The starting design is a 125-residue nanobody that sits against a plasmid stabilization system protein from Hyphomicrobiales, with all three of its CDR loops touching this target.

Target sequence: MTKVTLSREAIEDLVRIGDYIFPSNPVRADTFVTELESKCLQLAKMPLAFSKVPHSSAAHIRRRPHGSYLIFYEILDAELVVLRILHGAQDYESILFPDD

Starting nanobody: QVQLQESGGGLVQAGGSLRLSCAASGRTDSILLMGWYRQAPGKEREFVATIIGRGLTKYADSVKGRFTISRDNAKNTVYLQMNSLKPEDTAVYYCAAAEEVVLDFFEDPEEYDYWGQGTQVTVSS

Here is the predicted structure of the unmutated complex.
């Protein structure tokens, strides 16, 4: 089974998402972060199922939607690395490709 | 390298509380995962709790609702607050740390790079 590794940035994204929800719904903050983690784990079973980010210099970055968020990941040899988890309304291309 | 030093172990009556601390020193900016394991005599090391990054927490089912893991980011210190202690919680408690977070493998002790020396917790009836 392919291992799913979270980058430091993806971990910080998860914390930020939970912190955003927590003031209005502490229980939902926990359940939604857990849903995102589960969707990351499921990628190991279907790593090629989701579309690549359409960017000319992108190194095989793919995105999986969940709710209003996008899970960005890439596949490296024997592991899958979750790079970022970002809101779909953000300018995520500038975050992923900051000088492209 | 990273060094981990546990403290706060001891003897406590069943139903009581105890707070463990784990201070990390050395190259601590590379640490993404810190957690606690325990080992009772004659048993294998058992996952207790882990904290990912700044505040995502995971617990073994046997301690959920009784134990709370937390982190003081300014001091690179992780705590385990243990409430409603039972005799079966008696064990040596080890702090562990890792530079990578592999989902679904954070309960596997082989995914942890650094370990403390352990602190004894004894819960008497």
């Amino acid at each position: 089974m392919t291992k799913v590794t979270l980058s430091r940035e993806a971990i910080e994204d998860l914390v930020r998402i939970g912190d955003y929800i927590f003031p209005s719904n502490p229980v939902r903050a926990d359940t939604f972060v857990t849903e995102l983690e589960s969707k990351c784990l499921q990628l190991a079973k279907m790593p090629l199922a989701f579309s690549k980010v359409p960017h000319s210099s992108a190194a095989h970055i793919r995105r999986r939607p969940h709710g209003s968020y996008l899970i960005f990941y890439e596949i490296l040899d024997a592991e899958l690395v979750v790079l970022r988890i970002l809101h779909g309304a953000q300018d995520y291309e500038s975050i992923l490709f900051p000088d492209d | 390298q990273v060094q981990l030093q546990e403290s706060g172990g001891g003897l406590v009556q069943a139903g009581g509380s105890l707070r463990l601390s784990c201070a990390a020193s050395g190259r601590t900016d590379s640490i993404l995962l810190m957690g606690w394991y325990r080992q009772a005599p004659g048993k294998e090391r058992e996952f207790v709790a882990t904290i990912i990054g700044r505040g995502l927490t995971k617990y073994a089912d046997s301690v959920k609702g009784r134990f709370t893991i937390s982190r003081d980011n300014a001091k690179n210190t992780v705590y385990l607050q243990m409430n409603s202690l039972k005799p079966e919680d008696t064990a040596v408690y080890y702090c562990a740390a890792a530079e990578e977070v592999v989902l679904d493998f954070f309960e596997d002790p082989e995914e942890y790079d650094y370990w403390g020396q352990g602190t004894q917790v004894t819960v008497s009836s």

Numbering runs sequentially along each chain and follows no antibody scheme. Every structure and every change in binding here is computed, not measured.

In CDR1, Asp29 makes a backbone hydrogen bond with target Arg8, and Leu32 lies against target Arg8 and Ile11. CDR2 also faces the helices: Ile52 meets target Ile11, Leu56 covers target Leu14 and Val15, and Lys58 pairs with target Glu37. CDR3 follows the target's first strand, where Val101 and Leu103 bond backbone to backbone with target Leu6 and Val4. Nearby, Leu103 and Asp104 touch target Leu41, and Val102 and Glu111 reach target Lys3. Each round modifies the best design so far, called the parent.

Round 1 puts arginine in place of Ile31, phenylalanine in place of Leu32 and alanine in place of Gly53. Leu32 rests on target Arg8 and Ile11, which Ile31 and Gly53 respectively only graze. Predicted affinity decreases, and the model finds no reliable pose. Added bulk may crowd this helix, or the arginine may repel target Arg8.

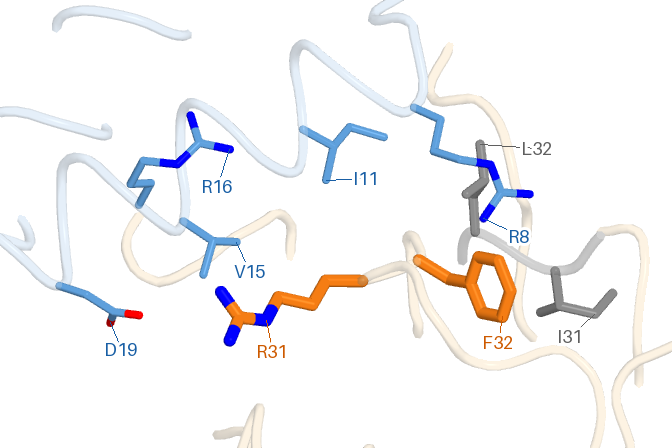
Leu32 to phenylalanine and Ile31 to arginine near target Arg8, Ile11 and Val15, with old side chains gray, new ones orange and target residues blue. Dashes in these pictures mark polar contacts in a single prediction; some don't hold up in repeat predictions, and the text doesn't count them.

Round 2 tries glutamine in place of Leu32 and phenylalanine in place of both Leu56 and Asp104. Between them, the old residues cover target Arg8, Ile11, Leu14, Val15 and Leu41. The combination is expected to hurt. Its placement is uncertain, though polar glutamine is plausibly a poorer neighbor than leucine for target Ile11.

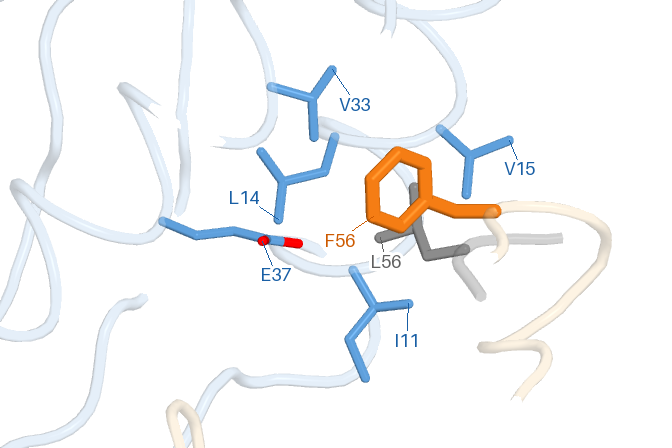
Leu56 to phenylalanine, with target Leu14, Val15 and Val33.

Round 3 has isoleucine in place of Leu56, which lies on target Leu14 and Val15, and asparagine in place of Asp104, which touches target Leu41. Predicted affinity increases greatly, and this becomes the parent. Ile56 keeps the same partners. Asn104 stays on target Leu41, leans on target Val4 and hydrogen-bonds to the target backbone at Thr2 and Val4. An amide can donate hydrogen bonds that a carboxylate cannot, and costs less to bury, which may explain the gain, although the two changes are not separated. Elsewhere, Arg54 now reaches target Val15 and Asp19.

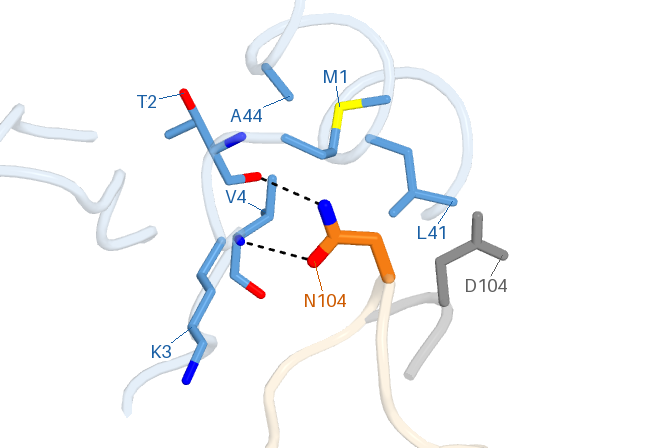
Asp104 to asparagine, with target Thr2, Val4 and Leu41.

Round 4 brings aspartate in place of Arg54, histidine in place of Lys58 and glycine in place of Glu107. Arg54 rests on target Val15 and pairs with target Asp19, Lys58 pairs with target Glu37, and Glu107 has no lasting contact. The result is predicted to be neutral, so the parent stays. Asp54 only brushes target Val15, while His58 hydrogen-bonds to target Glu37. Either the two lost salt bridges contribute little, or fresh packing by Ile56 and Val101 helps offset them.

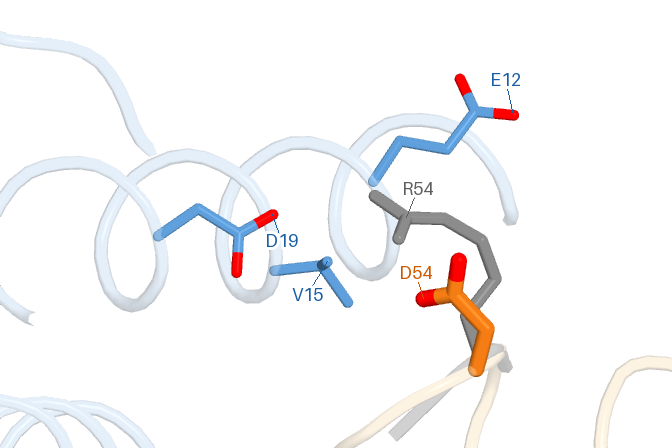
Arg54 to aspartate, with target Glu12, Val15 and Asp19.

Round 5 sets tyrosine in place of Lys58, phenylalanine in place of Val101 and glutamine in place of Glu111. Lys58 and Glu111 form salt bridges with target Glu37 and Lys3, and Val101 bonds to the strand while touching target Ile11. The variant is less likely to bind, by the model. Tyr58 hydrogen-bonds to target Glu37, Phe101 keeps the backbone bond and adds packing on target Leu6, and Gln111 hardly reaches target Lys3. The lost charge pairs or the larger rings could be responsible, but the contacts do not settle it.

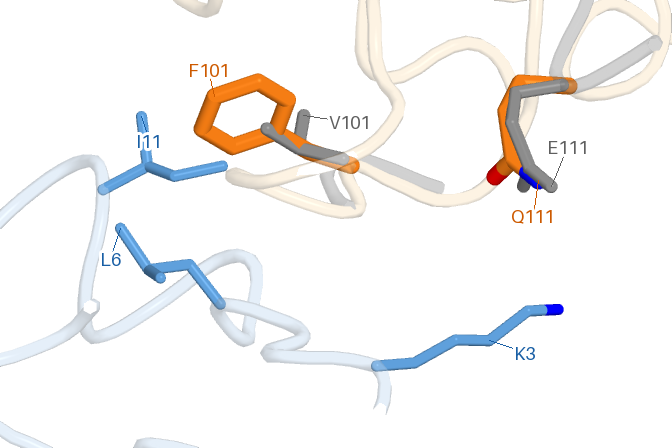
Val101 to phenylalanine and Glu111 to glutamine, with target Lys3, Leu6 and Ile11.

Round 6 uses asparagine in place of Asp29, alanine in place of Val102 and histidine in place of Leu103. Asp29 bonds to target Arg8, Val102 touches target Lys3, and Leu103 nestles among target Leu6, Glu37 and Leu41. This is predicted to be severely damaging, and no dependable pose emerges. A polar ring between two target leucines is a likely culprit.

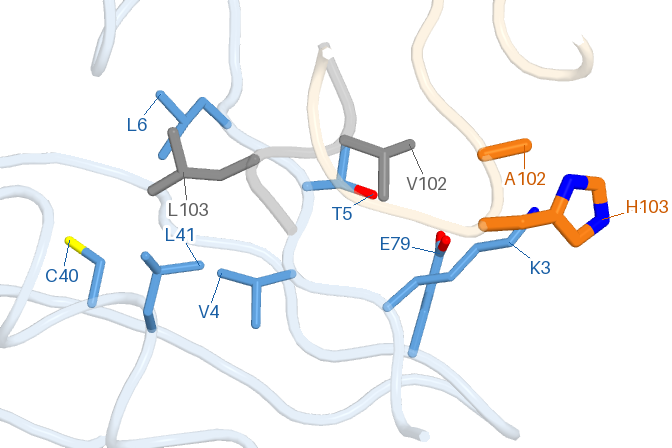
Leu103 to histidine and Val102 to alanine, laid onto the parent's pose, with target Lys3, Leu6 and Leu41.

Round 7 puts tyrosine in place of Arg54, arginine in place of Phe105 and valine in place of Phe106. Arg54 contacts target Val15 and Asp19, Phe105 lies on target Met1 and Lys3, and Phe106 has no regular partner. Predicted affinity decreases. Tyr54 keeps only target Val15. Arg105 leaves target Met1 and brings its positive charge beside target Lys3, whose salt bridge with Glu111 disappears. Several small losses may add up, and no single change can be blamed.

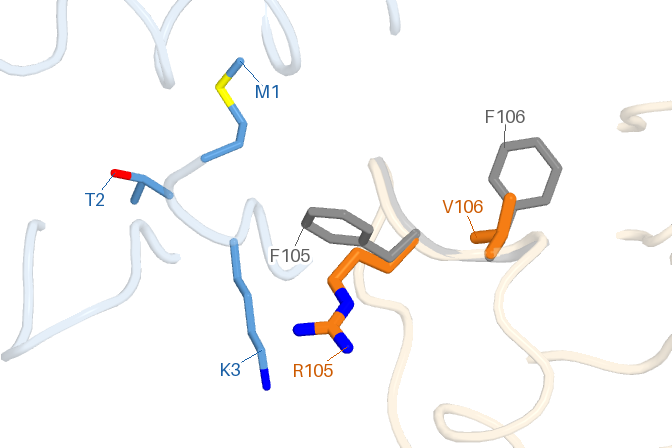
Phe105 to arginine and Phe106 to valine, with target Met1, Thr2 and Lys3.

Round 8 tries tryptophan in place of Val102, beside target Lys3, and glutamine in place of Asn104, which bonds to the target backbone at Thr2 and Val4. The pair is expected to hurt badly, and the model cannot place the nanobody with confidence. Glutamine's extra carbon may carry the amide past its partners, or tryptophan may be too large beside the strand.

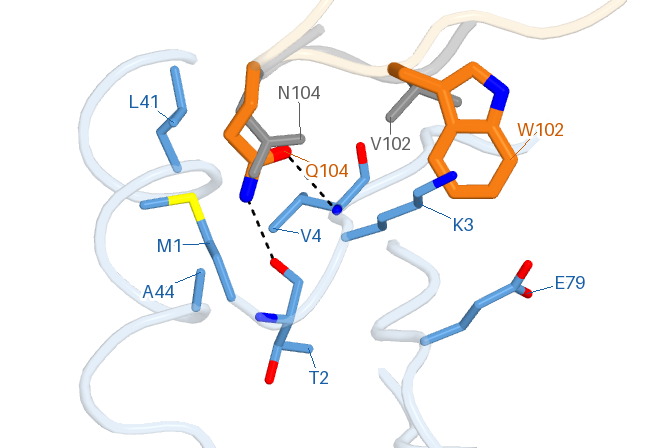
Asn104 to glutamine and Val102 to tryptophan, with target Thr2, Lys3 and Val4.

Round 9 has aspartate in place of Arg54, arginine in place of Gly55 and histidine in place of Lys58. Arg54 and Lys58 pair with target Asp19 and Glu37, while Gly55 touches nothing consistently. The set is predicted to be beneficial and becomes the parent. Arg55 stretches across target Gly18, Ala29 and Val33 and forms salt bridges with target Asp19 and Asp30. His58 hydrogen-bonds to target Glu37, and Asp54 rests on target Val15 despite the like charge of target Asp19. Ile56 shifts toward target Val33. Since the changes at 54 and 58 also appear in the neutral round 4, Arg55 probably supplies the gain, with its stem on nonpolar surface and its tip between two acids.

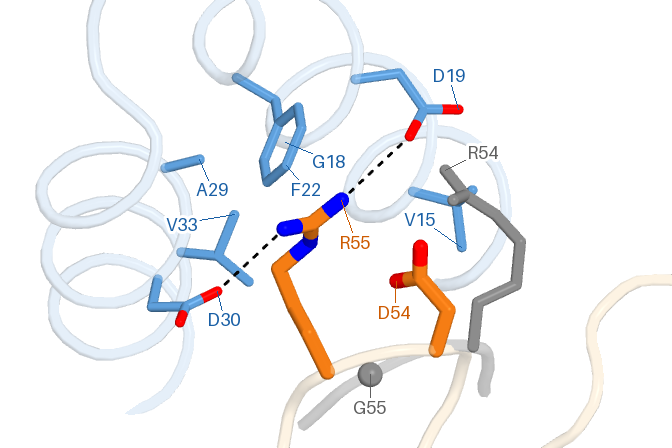
Gly55 to arginine and Arg54 to aspartate, the old binder laid onto the new pose, with target Asp19, Asp30 and Val33.

Round 10 brings tyrosine in place of both Asp29 and Ile56, and glutamate in place of Ile31. Asp29 bonds to target Arg8, Ile31 skims it, and Ile56 sits on target Val33 and Glu37. Predicted affinity decreases sharply. Tyr29 loses the bond, Tyr56 scarcely meets the target, and Glu31 touches target Ile11 but also the acidic target Glu12. Leu32 and Ile52 both leave target Ile11, suggesting that the loops no longer seat well on the helix.

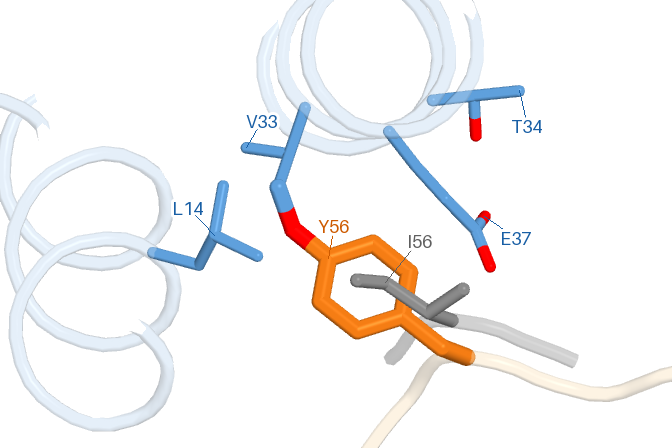
Ile56 to tyrosine, with target Val33, Thr34 and Glu37.

Round 11 sets lysine in place of both Arg55, which bridges target Asp19 and Asp30, and Val101, which lies on target Leu6 and Ile11. The variant is far less likely to bind, by the model, and has no trustworthy pose. Lysine may span two acids less well than arginine's broad tip, and at 101 it would put a charge against hydrophobic side chains.

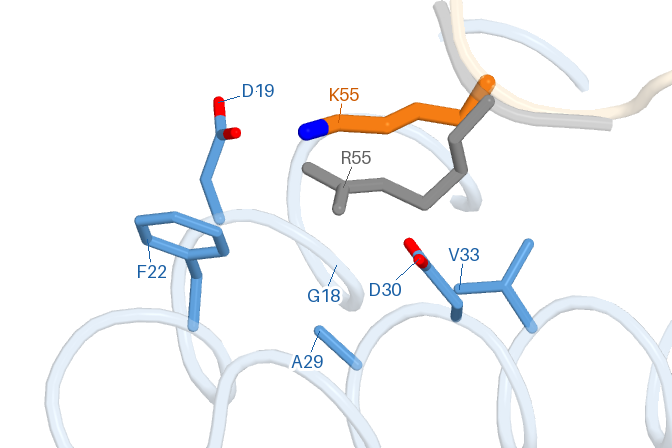
Arg55 to lysine, laid onto the parent's pose, with target Asp19, Phe22 and Asp30.

Round 12 uses tyrosine in place of Arg55, valine in place of Ile56 and glycine in place of Asn104. The old residues engage, in turn, the target's aspartate pair, its Val33 and Glu37, and its N-terminal backbone. This is predicted to be strongly deleterious. Tyr55 hydrogen-bonds to target Asp19 but forms no salt bridge, Val56 loses target Val33, and Gly104 gives up the asparagine's hydrogen bonds. Phe105 and Glu111 also release target Lys3, so both CDR2 and CDR3 appear to loosen.

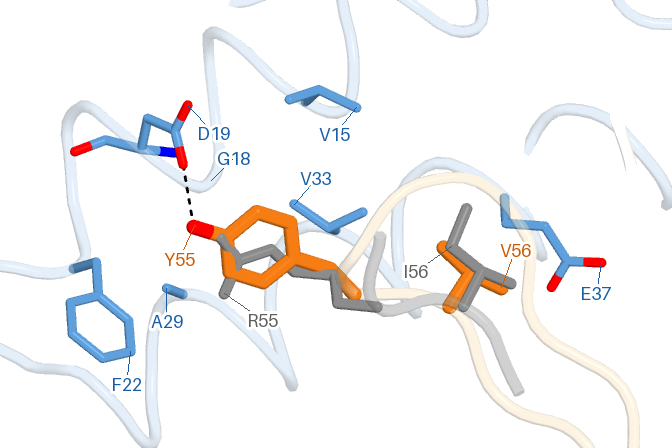
Arg55 to tyrosine and Ile56 to valine, with target Asp19, Val33 and Glu37.

Round 13 puts tyrosine in place of Leu32 and lysine in place of both Ile52 and Leu103. Leu32 and Ile52 share target Ile11, and Leu103 is surrounded by target Val4, Leu6, Glu37, Cys40 and Leu41. The changes are expected to hurt greatly. With no reliable pose to inspect, the cost of burying two charges on mostly nonpolar surface is only a likely explanation.

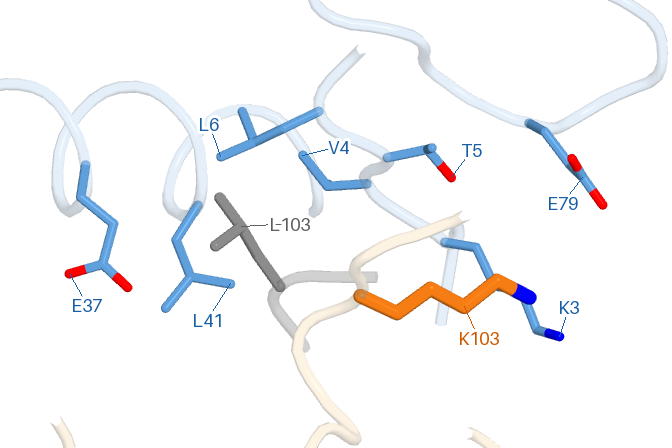
Leu103 to lysine, laid onto the parent's pose, with target Val4, Leu6 and Leu41.

Round 14 tries arginine in place of Ser30, aspartate in place of His58 and phenylalanine in place of Leu103. Ser30 grazes target Arg8, His58 bonds to target Glu37, and Leu103 fills the pocket between strand and helix. The set is predicted to be highly damaging. Arg30 adds nothing, Asp58 loses contact, and Phe103 keeps its backbone bond but no longer packs against target Val4 or Cys40. Target Glu37 probably repels the aspartate, and the flat ring may fit the pocket less well than leucine.

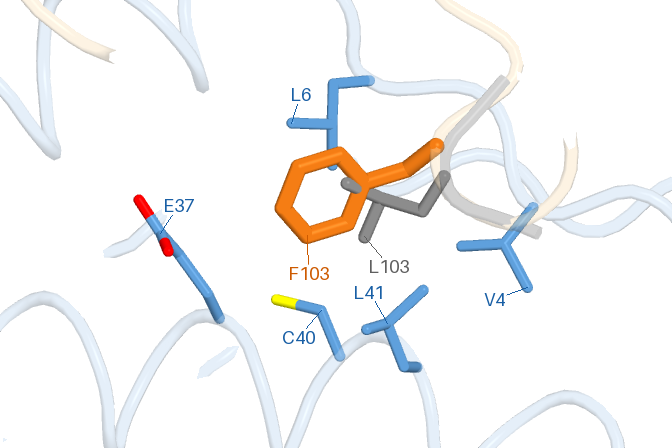
Leu103 to phenylalanine, with target Val4, Leu6, Cys40 and Leu41.

Round 15 has leucine in place of Glu99, glycine in place of Glu107 and asparagine in place of Asp113. None of these acids holds a steady contact with the target. The changes are predicted to be tolerated, without gain, and are not kept. The new residues also stay off the target, which presumably explains why.

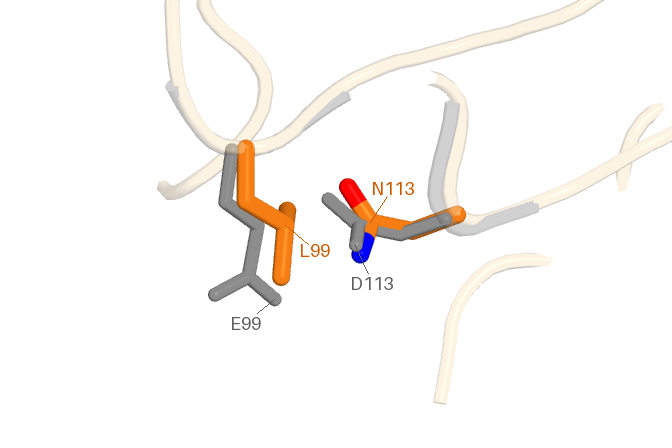
Glu99 to leucine and Asp113 to asparagine, with no target residue near enough to draw.

Round 16 brings alanine in place of Gly53, leucine in place of Asp54 and methionine in place of Phe105. Gly53 brushes target Ile11 and Val15, Asp54 lies on target Val15 near target Asp19, and Phe105 touches target Lys3. Predicted affinity is about unchanged, and the parent stands. Ala53 reaches target Leu14, while Leu54 and Met105 preserve the old packing. Any benefit may be canceled as Ile52, Arg55 and Glu111 lose target Ile11, Val33 and Lys3, respectively.

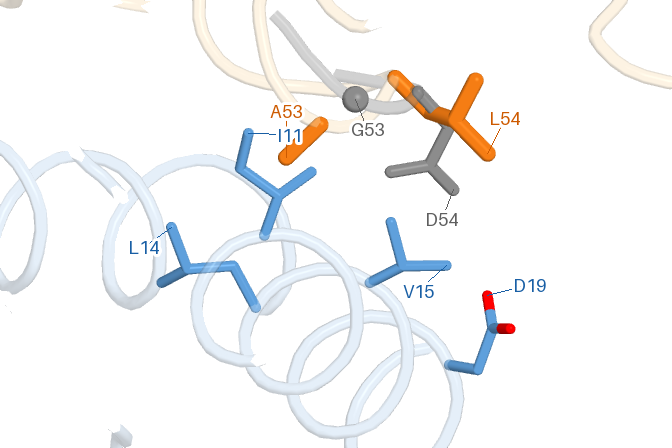
Gly53 to alanine and Asp54 to leucine, with target Leu14, Val15 and Asp19.

Round 17 sets arginine in place of Phe105, isoleucine in place of Phe106 and glutamine in place of Asp108. Only Phe105 has a steady partner, target Lys3. The combination is predicted to be advantageous and becomes the parent. Arg105 lies along target Lys3, and the other two remain out of contact. Ile56 regains target Leu14, Glu100 meets target Thr5 while nearing the like charge of target Glu79, and Glu111 loses its salt bridge. These contacts offer no clear explanation, and Arg105 also appears in the unfavorable round 7, so the credit belongs to the set.

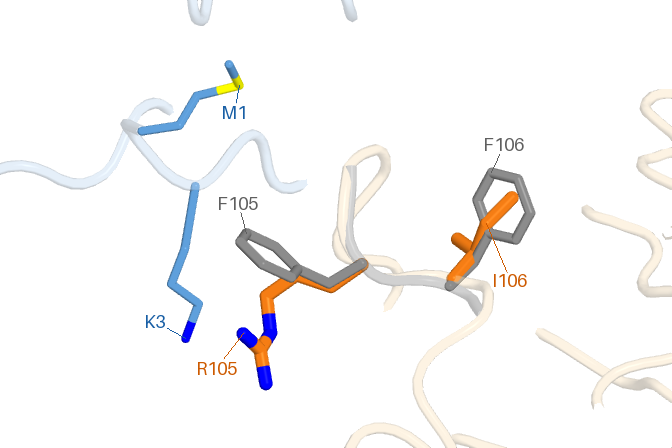
Phe105 to arginine and Phe106 to isoleucine, with target Met1 and Lys3.

Round 18 uses phenylalanine in place of Leu32, proline in place of Ile56 and tyrosine in place of Val102. Leu32 covers target Arg8 and Ile11, Ile56 spans target Leu14, Val33 and Glu37, and Val102 touches target Lys3. Predicted affinity decreases steeply. Phe32 and Tyr102 extend to target Glu12 and Thr5, but Pro56 retains only target Val33, and Glu100 leaves target Thr5. Proline may underfill its site or strain the loop, though the rings could share the blame.

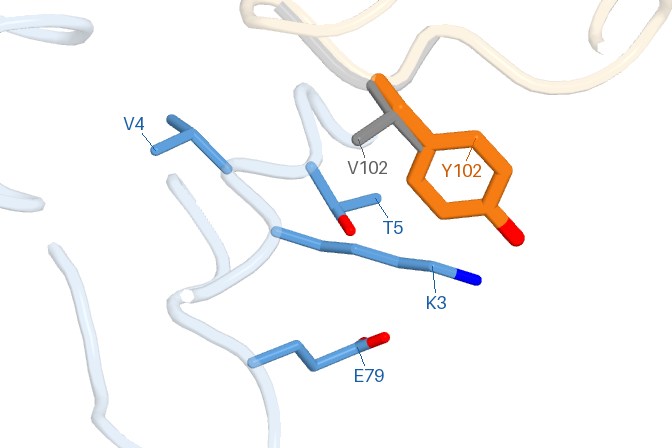
Val102 to tyrosine, with target Lys3, Thr5 and Glu79.

The best design overall comes from round 17. It carries Asp54, Arg55, Ile56, His58, Asn104, Arg105, Ile106 and Gln108, has a confidently modelled interface, and is predicted to bind far better than the start.

Final nanobody: QVQLQESGGGLVQAGGSLRLSCAASGRTDSILLMGWYRQAPGKEREFVATIIGDRITHYADSVKGRFTISRDNAKNTVYLQMNSLKPEDTAVYYCAAAEEVVLNRIEQPEEYDYWGQGTQVTVSS

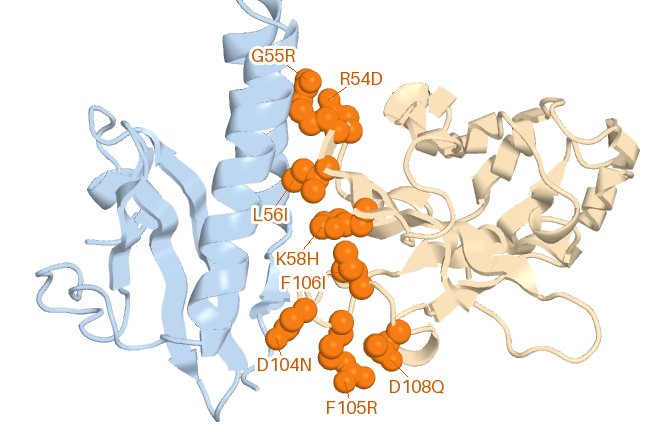
The whole final complex, with the target pale blue, the binder pale orange and side chains that differ from the start as orange spheres.

Against this target, the predictions favor a CDR3 that pairs with the first strand through compact hydrophobic residues: valine at 101, and leucine at 103 in the pocket lined by target Val4, Leu6, Cys40 and Leu41. At 104 they favor asparagine, a short neutral amide that can bond to the target backbone. On the helices they favor arginine at binder position 55 for target Asp19 and Asp30, aliphatic residues at 32, 52 and 56 for target Ile11, Leu14 and Val33, and histidine or lysine at 58 for target Glu37. Binder positions 54 and 105 appear more permissive, and the salt bridge from Glu111 seems dispensable.

Because the changes come in groups, what to avoid is also an inference. The predictions disfavor designs with polar or charged side chains at binder positions 32, 52, 101 or 103, aromatic rings at 32, 56 or 101 to 103, acids facing target Glu12 or Glu37, or a longer or absent side chain at 104.